The target is Activator of Hsp90 ATPase homologue 1/2-like C-terminal domain-containing protein from Ruoffia, possibly a single domain of it.

Target sequence: MDSHKDEHAHEHGHDHNHDHHHHSELDHLTHNHGIDIVLQGELNANIERVWEVLTSNEYVKQWFPELEFESLKAGGNLMFNSGDMHIDMMIYDVEVPSHLSFEWGEGNIVTFDLVSNDDLTTQLNYTQWIHHIDEEHSPKDVTGWLICMQKISAIIDNKPIPDTMELYNEYYDEVEQLIKKQTSAEFE

Starting nanobody (VHH), numbered sequentially along the chain: QVQLQESGGGLVQAGGSLRLSCAASGSISNFFYIGWYRQAPGKEREQVAGITRHGKTNYADSVKGRFTISRDNDTVYLQMNSLKPEDTAVYYCAAYNLISPLPDYAPGYWGQGTQVTVSS

The two are predicted to dock like this:
């Protein structure tokens, strides 16, 4: 029913929005298929400063307190600690100062790509490949990452770090709708 | 609702072994992380071991080399060897289905506990 549409999806969706390039190739996946979630922002600092805020644990504890880089290298360890829970995750790739990818949760992959604009600003590209969508968990997880990016921006701008619950109330419904739309529309 | 049940506790001589099991009313494979915890009288609960859905394990220093956590489709196990009187405690399993940048939006599910008593 569906293999003949691969070329149409590639031409119509893939080139139009590279942030969702996997989206068109995934139109024929089963229910609960994986998706790419892309979050983007421009930060008011050069790439080396943005890299420092993203990867130095003194800053990471300000925007994501549960997360800690033990060794920042390919094959290195990233730790998640929340209450009594401790999880080690593998760092897949590091290219200082522009690329970082690591294991996240249940077989997911988080990727950060930094692009220097002009020594004054840096584009931050966040992608999470979500292998199996969880209707309850995935919207909370993605909303949490969006909040982290807002906190990173505040750190870069030397502004007070915003309140987590205010940001959650602001963004959760939009993220939930995004995830629901992608899982429903892509299969049916 | 998820319910967890521990089994396999009991009385054992020092140097002996026990194997604890943790089963869920649903599939245990749906959780990101399963942990074994213990609490001795008058002490704070402490993590003993944990296992991710992908099979990565972690252990408290006090049990490394003596305890082994493992899982199959429906059950998580804690093999406890070379038991010491200091291992006497109530042992709990807990399951977590959330890893997130948000604090505490998906708290763990806990079993009722199973007593392990190691006689000297």
């Amino acid at each position: 029913m569906d293999s003949h549409k691969d070329e149409h999806a590639h031409e119509h969706g893939h080139d139009h929005n590279h942030d969702h390039h996997h989206h068109s190739e995934l139109d024929h996946l089963t229910h609960n298929h994986g998706i790419d979630i892309v979050l983007q922002g421009e930060l008011n600092a050069n790439i080396e400063r943005v890299w420092e805020v993203l990867t130095s644990n003194e800053y990471v504890k300000q925007w994501f307190p549960e997360l800690e880089f033990e060794s920042l290298k390919a094959g290195g360890n990233l730790m998640f600690n929340s209450g009594d829970m401790h999880i080690d995750m593998m760092i897949y790739d590091v290219e200082v100062p522009s690329h970082l990818s690591f294991e996240w949760g249940e077989g997911n992959i988080v990727t950060f790509d930094l692009v220097s604009n002009d020594d004054l600003t840096t584009q931050l590209n966040y992608t999470q490949w979500i292998h199996h969508i969880d209707e309850e968990h995935s919207p909370k997880d993605v909303t949490g990452w969006l909040i982290c990016m807002q906190k990173i921006s505040a750190i870069i701008d030397n502004k007070p770090i915003p309140d987590t619950m205010e940001l959650y109330n602001e963004y959760y419904d939009e993220v939930e709708q995004l995830i629901k739309k992608q899982t429903s529309a892509e299969f049916e | 609702q998820v319910q967890l049940q521990e089994s396999g506790g009991g009385l054992v001589q020092a140097g002996g072994s026990l194997r604890l099991s943790c089963a869920a009313s649903g599939s245990i494979s749906n959780f990101f992380y399963i942990g074994w915890y213990r609490q001795a009288p008058g002490k704070e609960r402490e993590q003993v071991a944990g296992i991710t859905r992908h099979g990565k394990t972690n252990y408290a220093d006090s049990v490394k080399g003596r305890f082994t956590i493992s899982r199959d489709n429906d059950t998580v196990y804690l093999q406890m060897n070379s038991l010491k009187p200091e291992d006497t405690a109530v042992y709990y399993c807990a399951a977590y289905n959330l890893i997130s940048p948000l604090p505490d939006y998906a708290p763990g599910y806990w079993g009722q506990g199973t007593q392990v008593t190691v006689s000297s």

All structures and outcomes here come from computational prediction, and none is measured.

The first variant is Tyr33Lys, in the binder's CDR1. Tyr33 lies against the target's Met85, His86 and Ile87 and hydrogen bonds to the His86 backbone. Predicted binding is reduced, and the starting design remains the parent sequence. The variant cannot be placed reliably on the target, perhaps because a flexible, charged chain is a poor substitute for a broad ring on this strand.

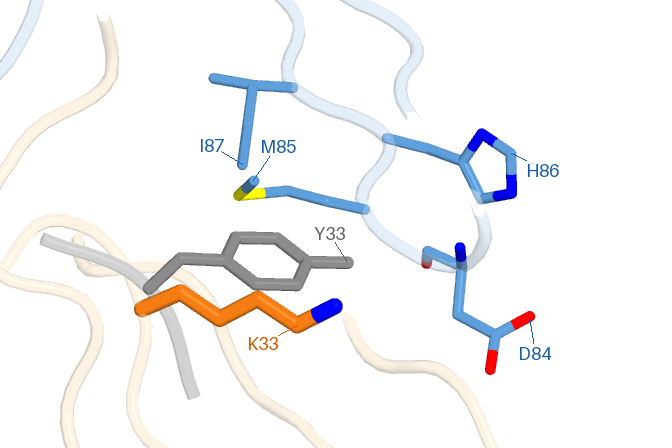
Tyr33Lys beside target residues Asp84 to Ile87, with the old side chain in gray, the new one in orange and the target's residues in blue. In every panel, a dashed line is a polar contact in that particular model; the text goes by what most predictions agree on, which may be fewer bonds.

Arg53Ile + Leu98Lys alters CDR2 and CDR3. Arg53 forms a salt bridge with the target's Glu106, and Leu98 rests on its His137. The pair is predicted to be neutral and is not kept. Ile53 only grazes target Glu103, while Lys98 stays against His137 and pairs with target Asp134. One salt bridge may be making up for the other.

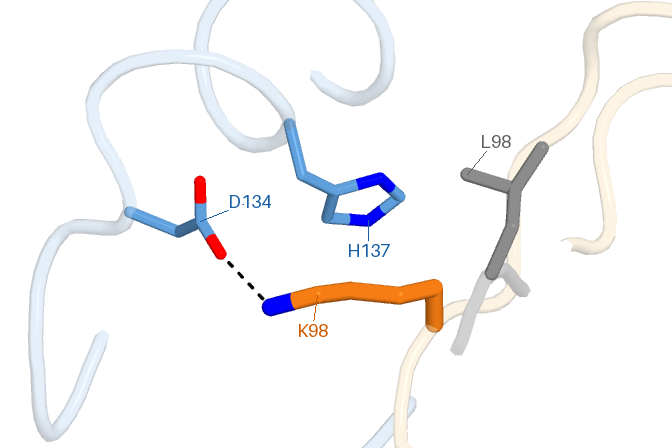
Leu98Lys with target Asp134 and His137.

Thr52Ser removes a methyl group from a CDR2 residue that just brushes the target's Ile87. Predicted affinity rises, and this becomes the parent sequence. Ser52 hydrogen bonds to target Asp88, and binder Arg53 gains a salt bridge to target Glu103. Binder Tyr33 moves its backbone partner from target His86 to Asp84, while the framework's Tyr37 and Arg45 lose polar contacts with Asp84. The smaller side chain probably lets the binder settle differently along the strand.

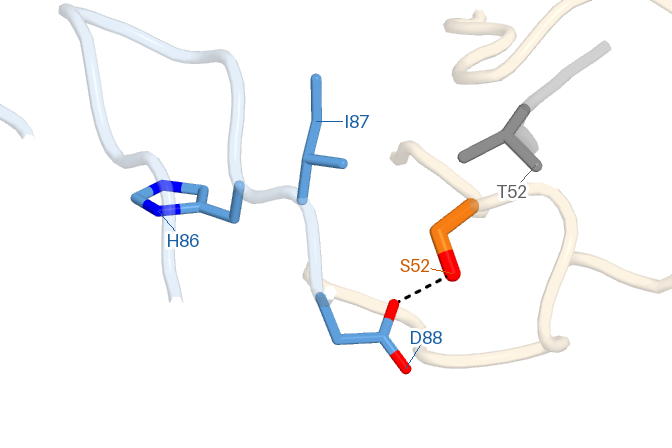
Thr52Ser with target His86, Ile87 and Asp88.

Ser52Phe + Ile99Thr replaces that serine along with a CDR3 residue nestled among the target's Phe80, Met89, Trp104 and Gly105. The Ile99 backbone also hydrogen bonds to target His137. Predicted binding is sharply reduced, so both swaps are dropped. No dependable binding arrangement emerges. Phenylalanine may crowd the strand and threonine may fill the hydrophobic site poorly, but their effects cannot be separated.

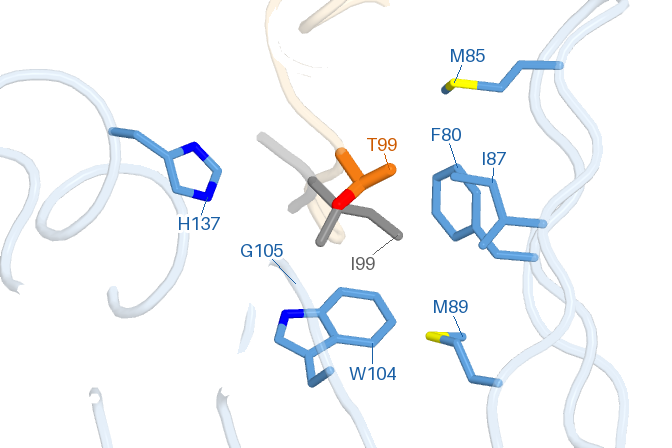
Ile99Thr with target residues including Phe80, Met89, Trp104 and His137.

Asn97Glu + Leu98Ile changes two CDR3 neighbours, the first lightly touching the target's Glu106 and the second leaning on its His137. The combination is predicted to be strongly deleterious, and the parent sequence stands. Ile98 keeps the His137 contact, but Glu97 finds no stable partner, and the bond from binder Ser52 to target Asp88 disappears. A new negative charge near target Glu106 and Asp134 is a plausible cause.

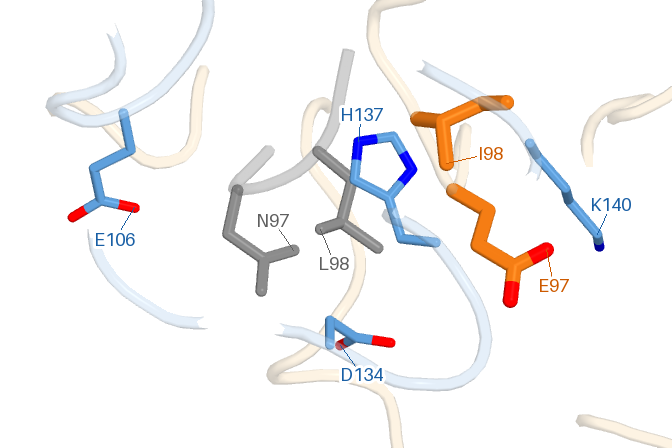
Leu98Ile + Asn97Glu with target Glu106, Asp134, His137 and Lys140.

Lys56Arg keeps the charge of a CDR2 residue that lies against the target's Met79 and Asp88. Predicted binding is improved, and the swap joins the parent sequence. Arg56 retains both contacts and adds salt bridges to target Glu70 and Asp88. Its broad guanidinium group probably reaches these carboxylates more readily than lysine's single amine.

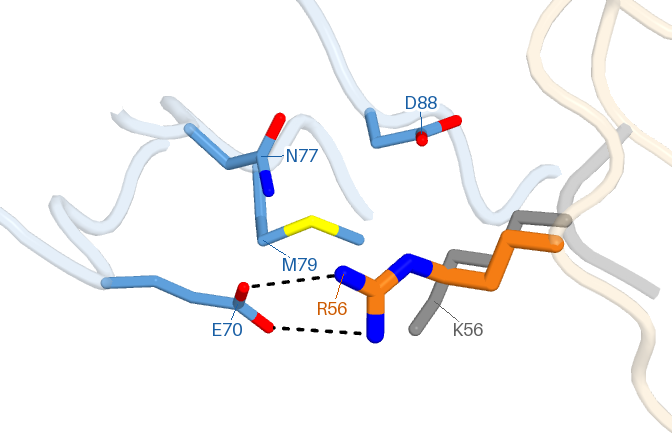
Lys56Arg with target Glu70, Asn77, Met79 and Asp88.

Phe32Ile + Leu98Gly makes two side chains smaller. Phe32, in CDR1, covers the target's Ile87 and Gly105, while Leu98 meets its His137. The pair is predicted to be beneficial, and both are carried forward. Ile32 holds the same contacts and adds target Glu106, whereas Gly98 hardly reaches His137. A closer fit at 32 or a freer CDR3 backbone could be responsible.

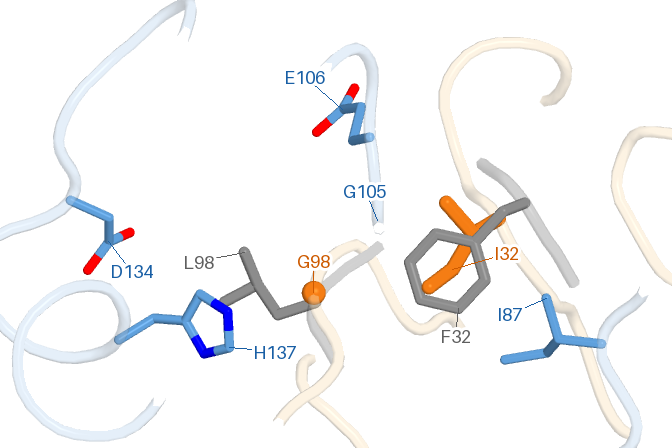
Phe32Ile + Leu98Gly with target Ile87, Gly105, Glu106, Asp134 and His137.

In Asn97Ser + Asp104Arg, both in CDR3, the asparagine skims the target's Glu106 and the aspartate has no consistent target contact. Predicted affinity falls, and neither swap is kept. Ser97 hydrogen bonds to target Asp134, and Arg104 stays unengaged. Binder Arg53 gains a salt bridge to Glu106, but Ile32 loses that residue, and Tyr33 and Ser52 lose contacts with target His86 and Asp88. The weaker hold on the strand may outweigh the new bonds.

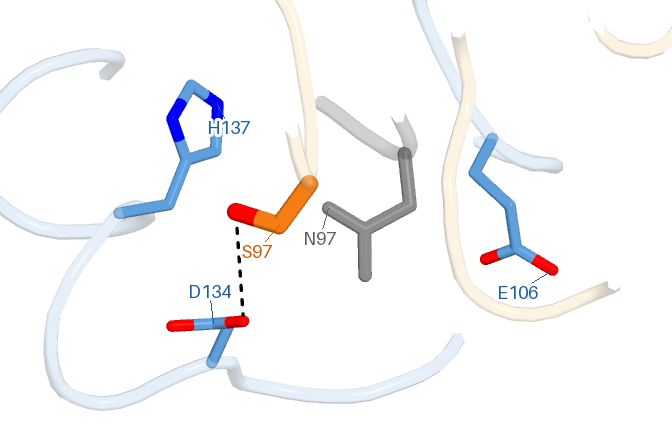
Asn97Ser with target Glu106, Asp134 and His137.

Tyr33Phe + Gly98Pro removes a hydroxyl and stiffens CDR3. Tyr33 spans the target's Asp84 to Ile87 and bonds to the Asp84 backbone, while Gly98 sits at the edge of its His137. Predicted binding is reduced, leaving the parent sequence as it is. Phe33 loses the hydrogen bond and the Ile87 contact, and Pro98 presses against target Glu106 and His137. Either the missing hydroxyl or the restricted loop could account for the loss.

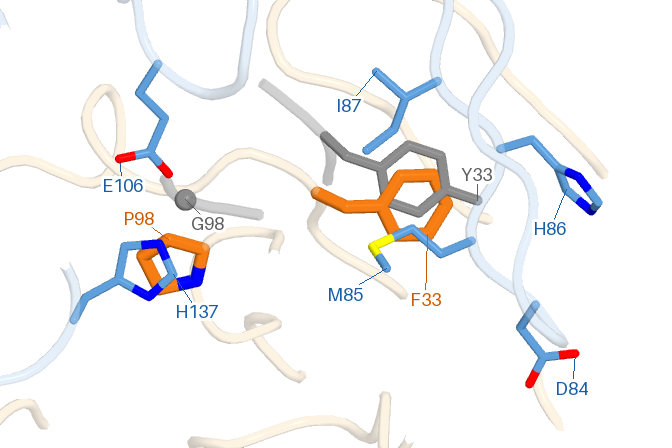
Tyr33Phe + Gly98Pro with target Asp84 to Ile87, Glu106 and His137.

Tyr105Asn replaces a CDR3 ring that contacts the target's Met85 and His137. Predicted binding is essentially unchanged, and the tyrosine stays. Asn105 makes only a glancing contact with target Ser82, which suggests that the ring contributes little.

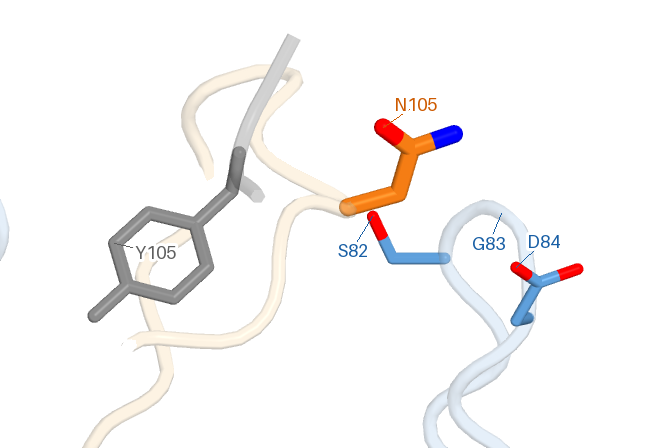
Tyr105Asn with target Ser82, Gly83 and Asp84, the old binder superimposed on the new pose.

Pro101Ser changes a CDR3 residue seated in a target pocket formed by Phe64, Trp104 and the helical Asp141, Gly144, Trp145 and Cys148. The swap is predicted to be deleterious and is discarded. Ser101 touches Phe64 and Gly144 and hydrogen bonds to the Gly144 backbone, but leaves the rest of the pocket. The bond evidently does not replace a rigid, nonpolar ring in this largely hydrophobic space.

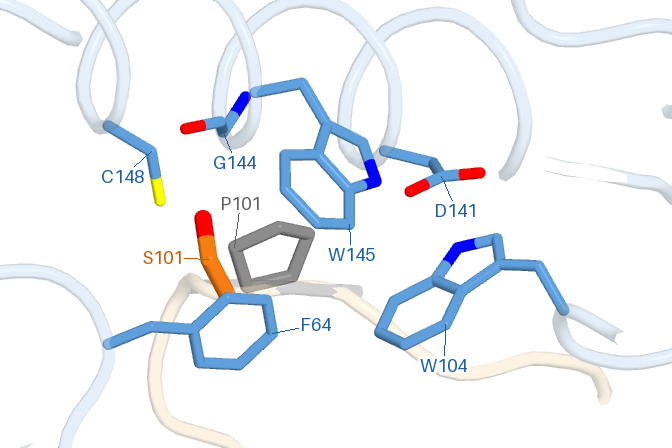
Pro101Ser with target Phe64, Trp104, Asp141, Gly144, Trp145 and Cys148.

Ser52Thr + Asn97Glu restores the original threonine and revisits glutamate at 97. In the parent sequence, Ser52 bonds to the target's Asp88 and Asn97 brushes its Glu106. Predicted affinity falls steeply, and the variant is set aside. Thr52 rests on target Ile87, Glu97 again lacks a partner, and binder His54 loses target Asp88 and Glu103. Both variants carrying Glu97 fare badly, consistent with charge repulsion, though neither tests it alone.

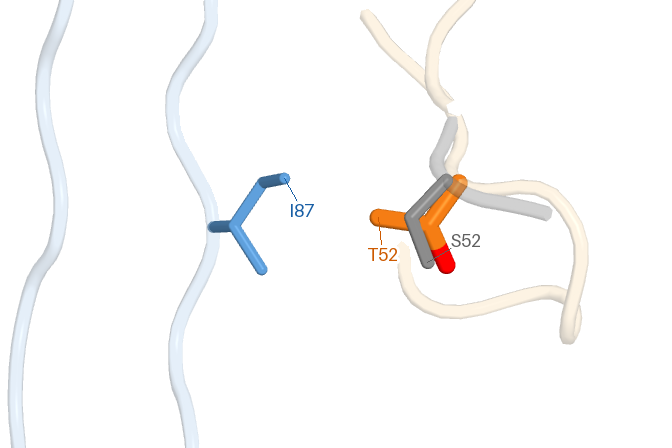
Ser52Thr with target Ile87, the old binder superimposed on the new pose.

Ser100Gly removes a CDR3 side chain that lies against the target's Asp141. Predicted binding is reduced, so serine is retained. Gly100 makes only faint contacts with target Phe64, Phe80, Trp104 and Asp141, and the neighbouring binder Pro101 loses Trp104. Added flexibility may unseat the loop from the pocket.

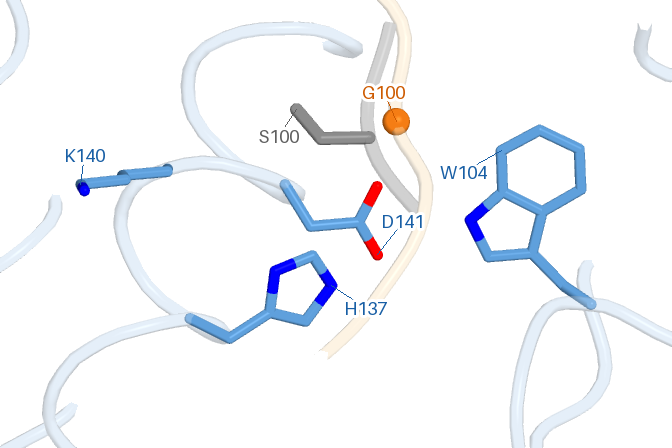
Ser100Gly with target Trp104, His137, Lys140 and Asp141.

Tyr33Lys is tried again on the current parent sequence, where the tyrosine covers target Asp84 to Ile87 and bonds to the Asp84 backbone. Here it is predicted to be strongly deleterious, and Tyr33 remains. Lys33 keeps the backbone bond but otherwise lies only against Met85, and the framework's Tyr37 and Gln47 lose contacts with Asp84. The hydrogen bond thus seems insufficient without the ring's coverage of the strand.

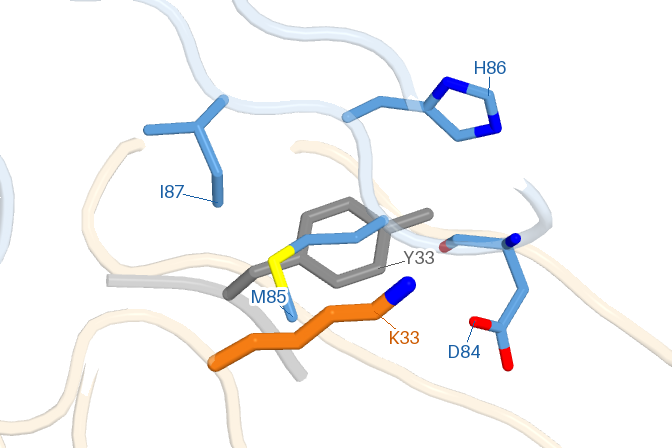
Tyr33Lys with target Asp84, Met85, His86 and Ile87.

Arg53Phe + Gly108Asp replaces an arginine paired with the target's Glu103 and a CDR3 glycine that makes no lasting contact. Predicted affinity rises, and both swaps enter the parent sequence. Phe53 spreads over target Ile87, Met89, Glu103, Gly105 and Glu106, while Asp108 stays out of the interface. Binder Asn97 gains a hydrogen bond to target Asp134, although Ser52 loses its bond to Asp88 and Arg56 its bridge to Glu70. The ring's broad contact is the likelier explanation, but Phe53 is not tested alone.

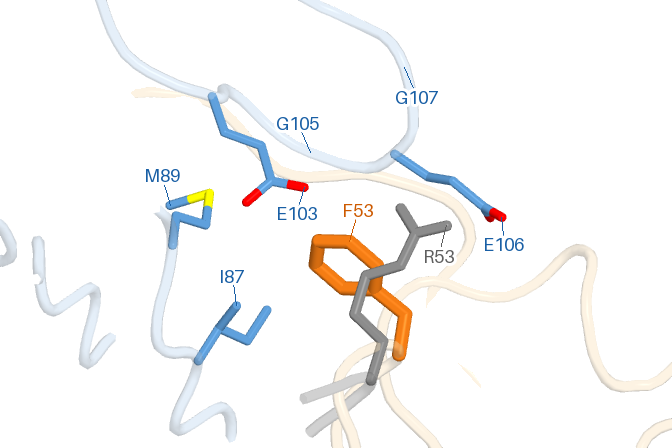
Arg53Phe with target Ile87, Met89, Glu103, Gly105, Glu106 and Gly107.

Phe53Lys + Arg56Trp replaces that ring and an arginine that runs along the target's His86 to Asp88, pairing with Asp88. Predicted binding is greatly reduced, and neither swap is adopted. Lys53 contacts only target Glu106, through a salt bridge, and Trp56 only His86, while binder Tyr33 loses His86 and Ile87. The variant probably suffers from giving up both nonpolar coverage and the Asp88 charge pair.

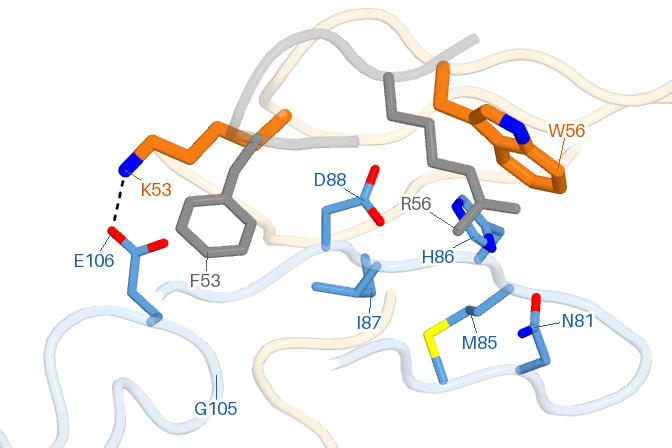
Phe53Lys + Arg56Trp with target residues including His86, Ile87, Asp88 and Glu106.

The best design overall carries Phe32Ile + Thr52Ser + Arg53Phe + Lys56Arg + Leu98Gly + Gly108Asp. Its predicted binding is much improved over the start, and its interface is modelled with confidence.

Final sequence: QVQLQESGGGLVQAGGSLRLSCAASGSISNFIYIGWYRQAPGKEREQVAGISFHGRTNYADSVKGRFTISRDNDTVYLQMNSLKPEDTAVYYCAAYNGISPLPDYAPDYWGQGTQVTVSS

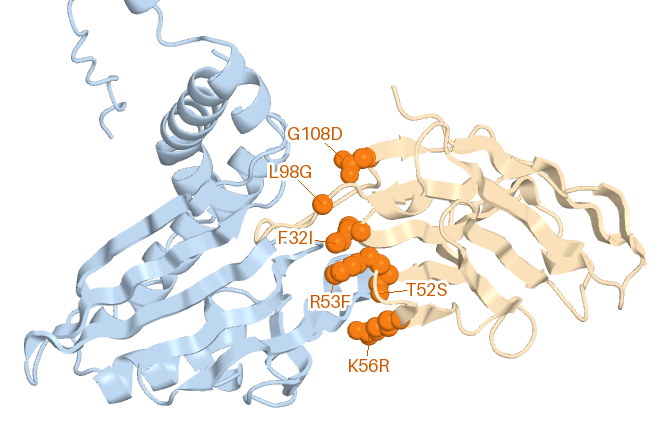
The final complex, with the target in pale blue, the binder in pale orange and side chains that differ from the start as orange spheres.

The predictions favor a binder that covers the target from Asp84 to Met89 and fills the neighbouring hydrophobic pocket. Along the strand, they favor tyrosine at binder position 33, a small serine at 52 and arginine at 56 facing target Asp88. Ile32 and Phe53 add nonpolar coverage around target Ile87 and Gly105, and these, like Gly98, are supported only by paired swaps. In CDR3, the favored arrangement puts Ile99 against target Phe80, Met89 and Trp104, with Ser100 beside it and Pro101 in the pocket by Trp145 and Cys148. Binder position 105 appears more tolerant.

The predictions disfavor lysine at binder position 33, glycine at 100 and serine at 101. On less direct evidence, they also disfavor glutamate at 97, bulk at 52 and a polar residue at 99. Although this target surface offers many acidic partners, a new salt bridge or hydrogen bond is not expected to make up for lost packing on the strand or in the pocket.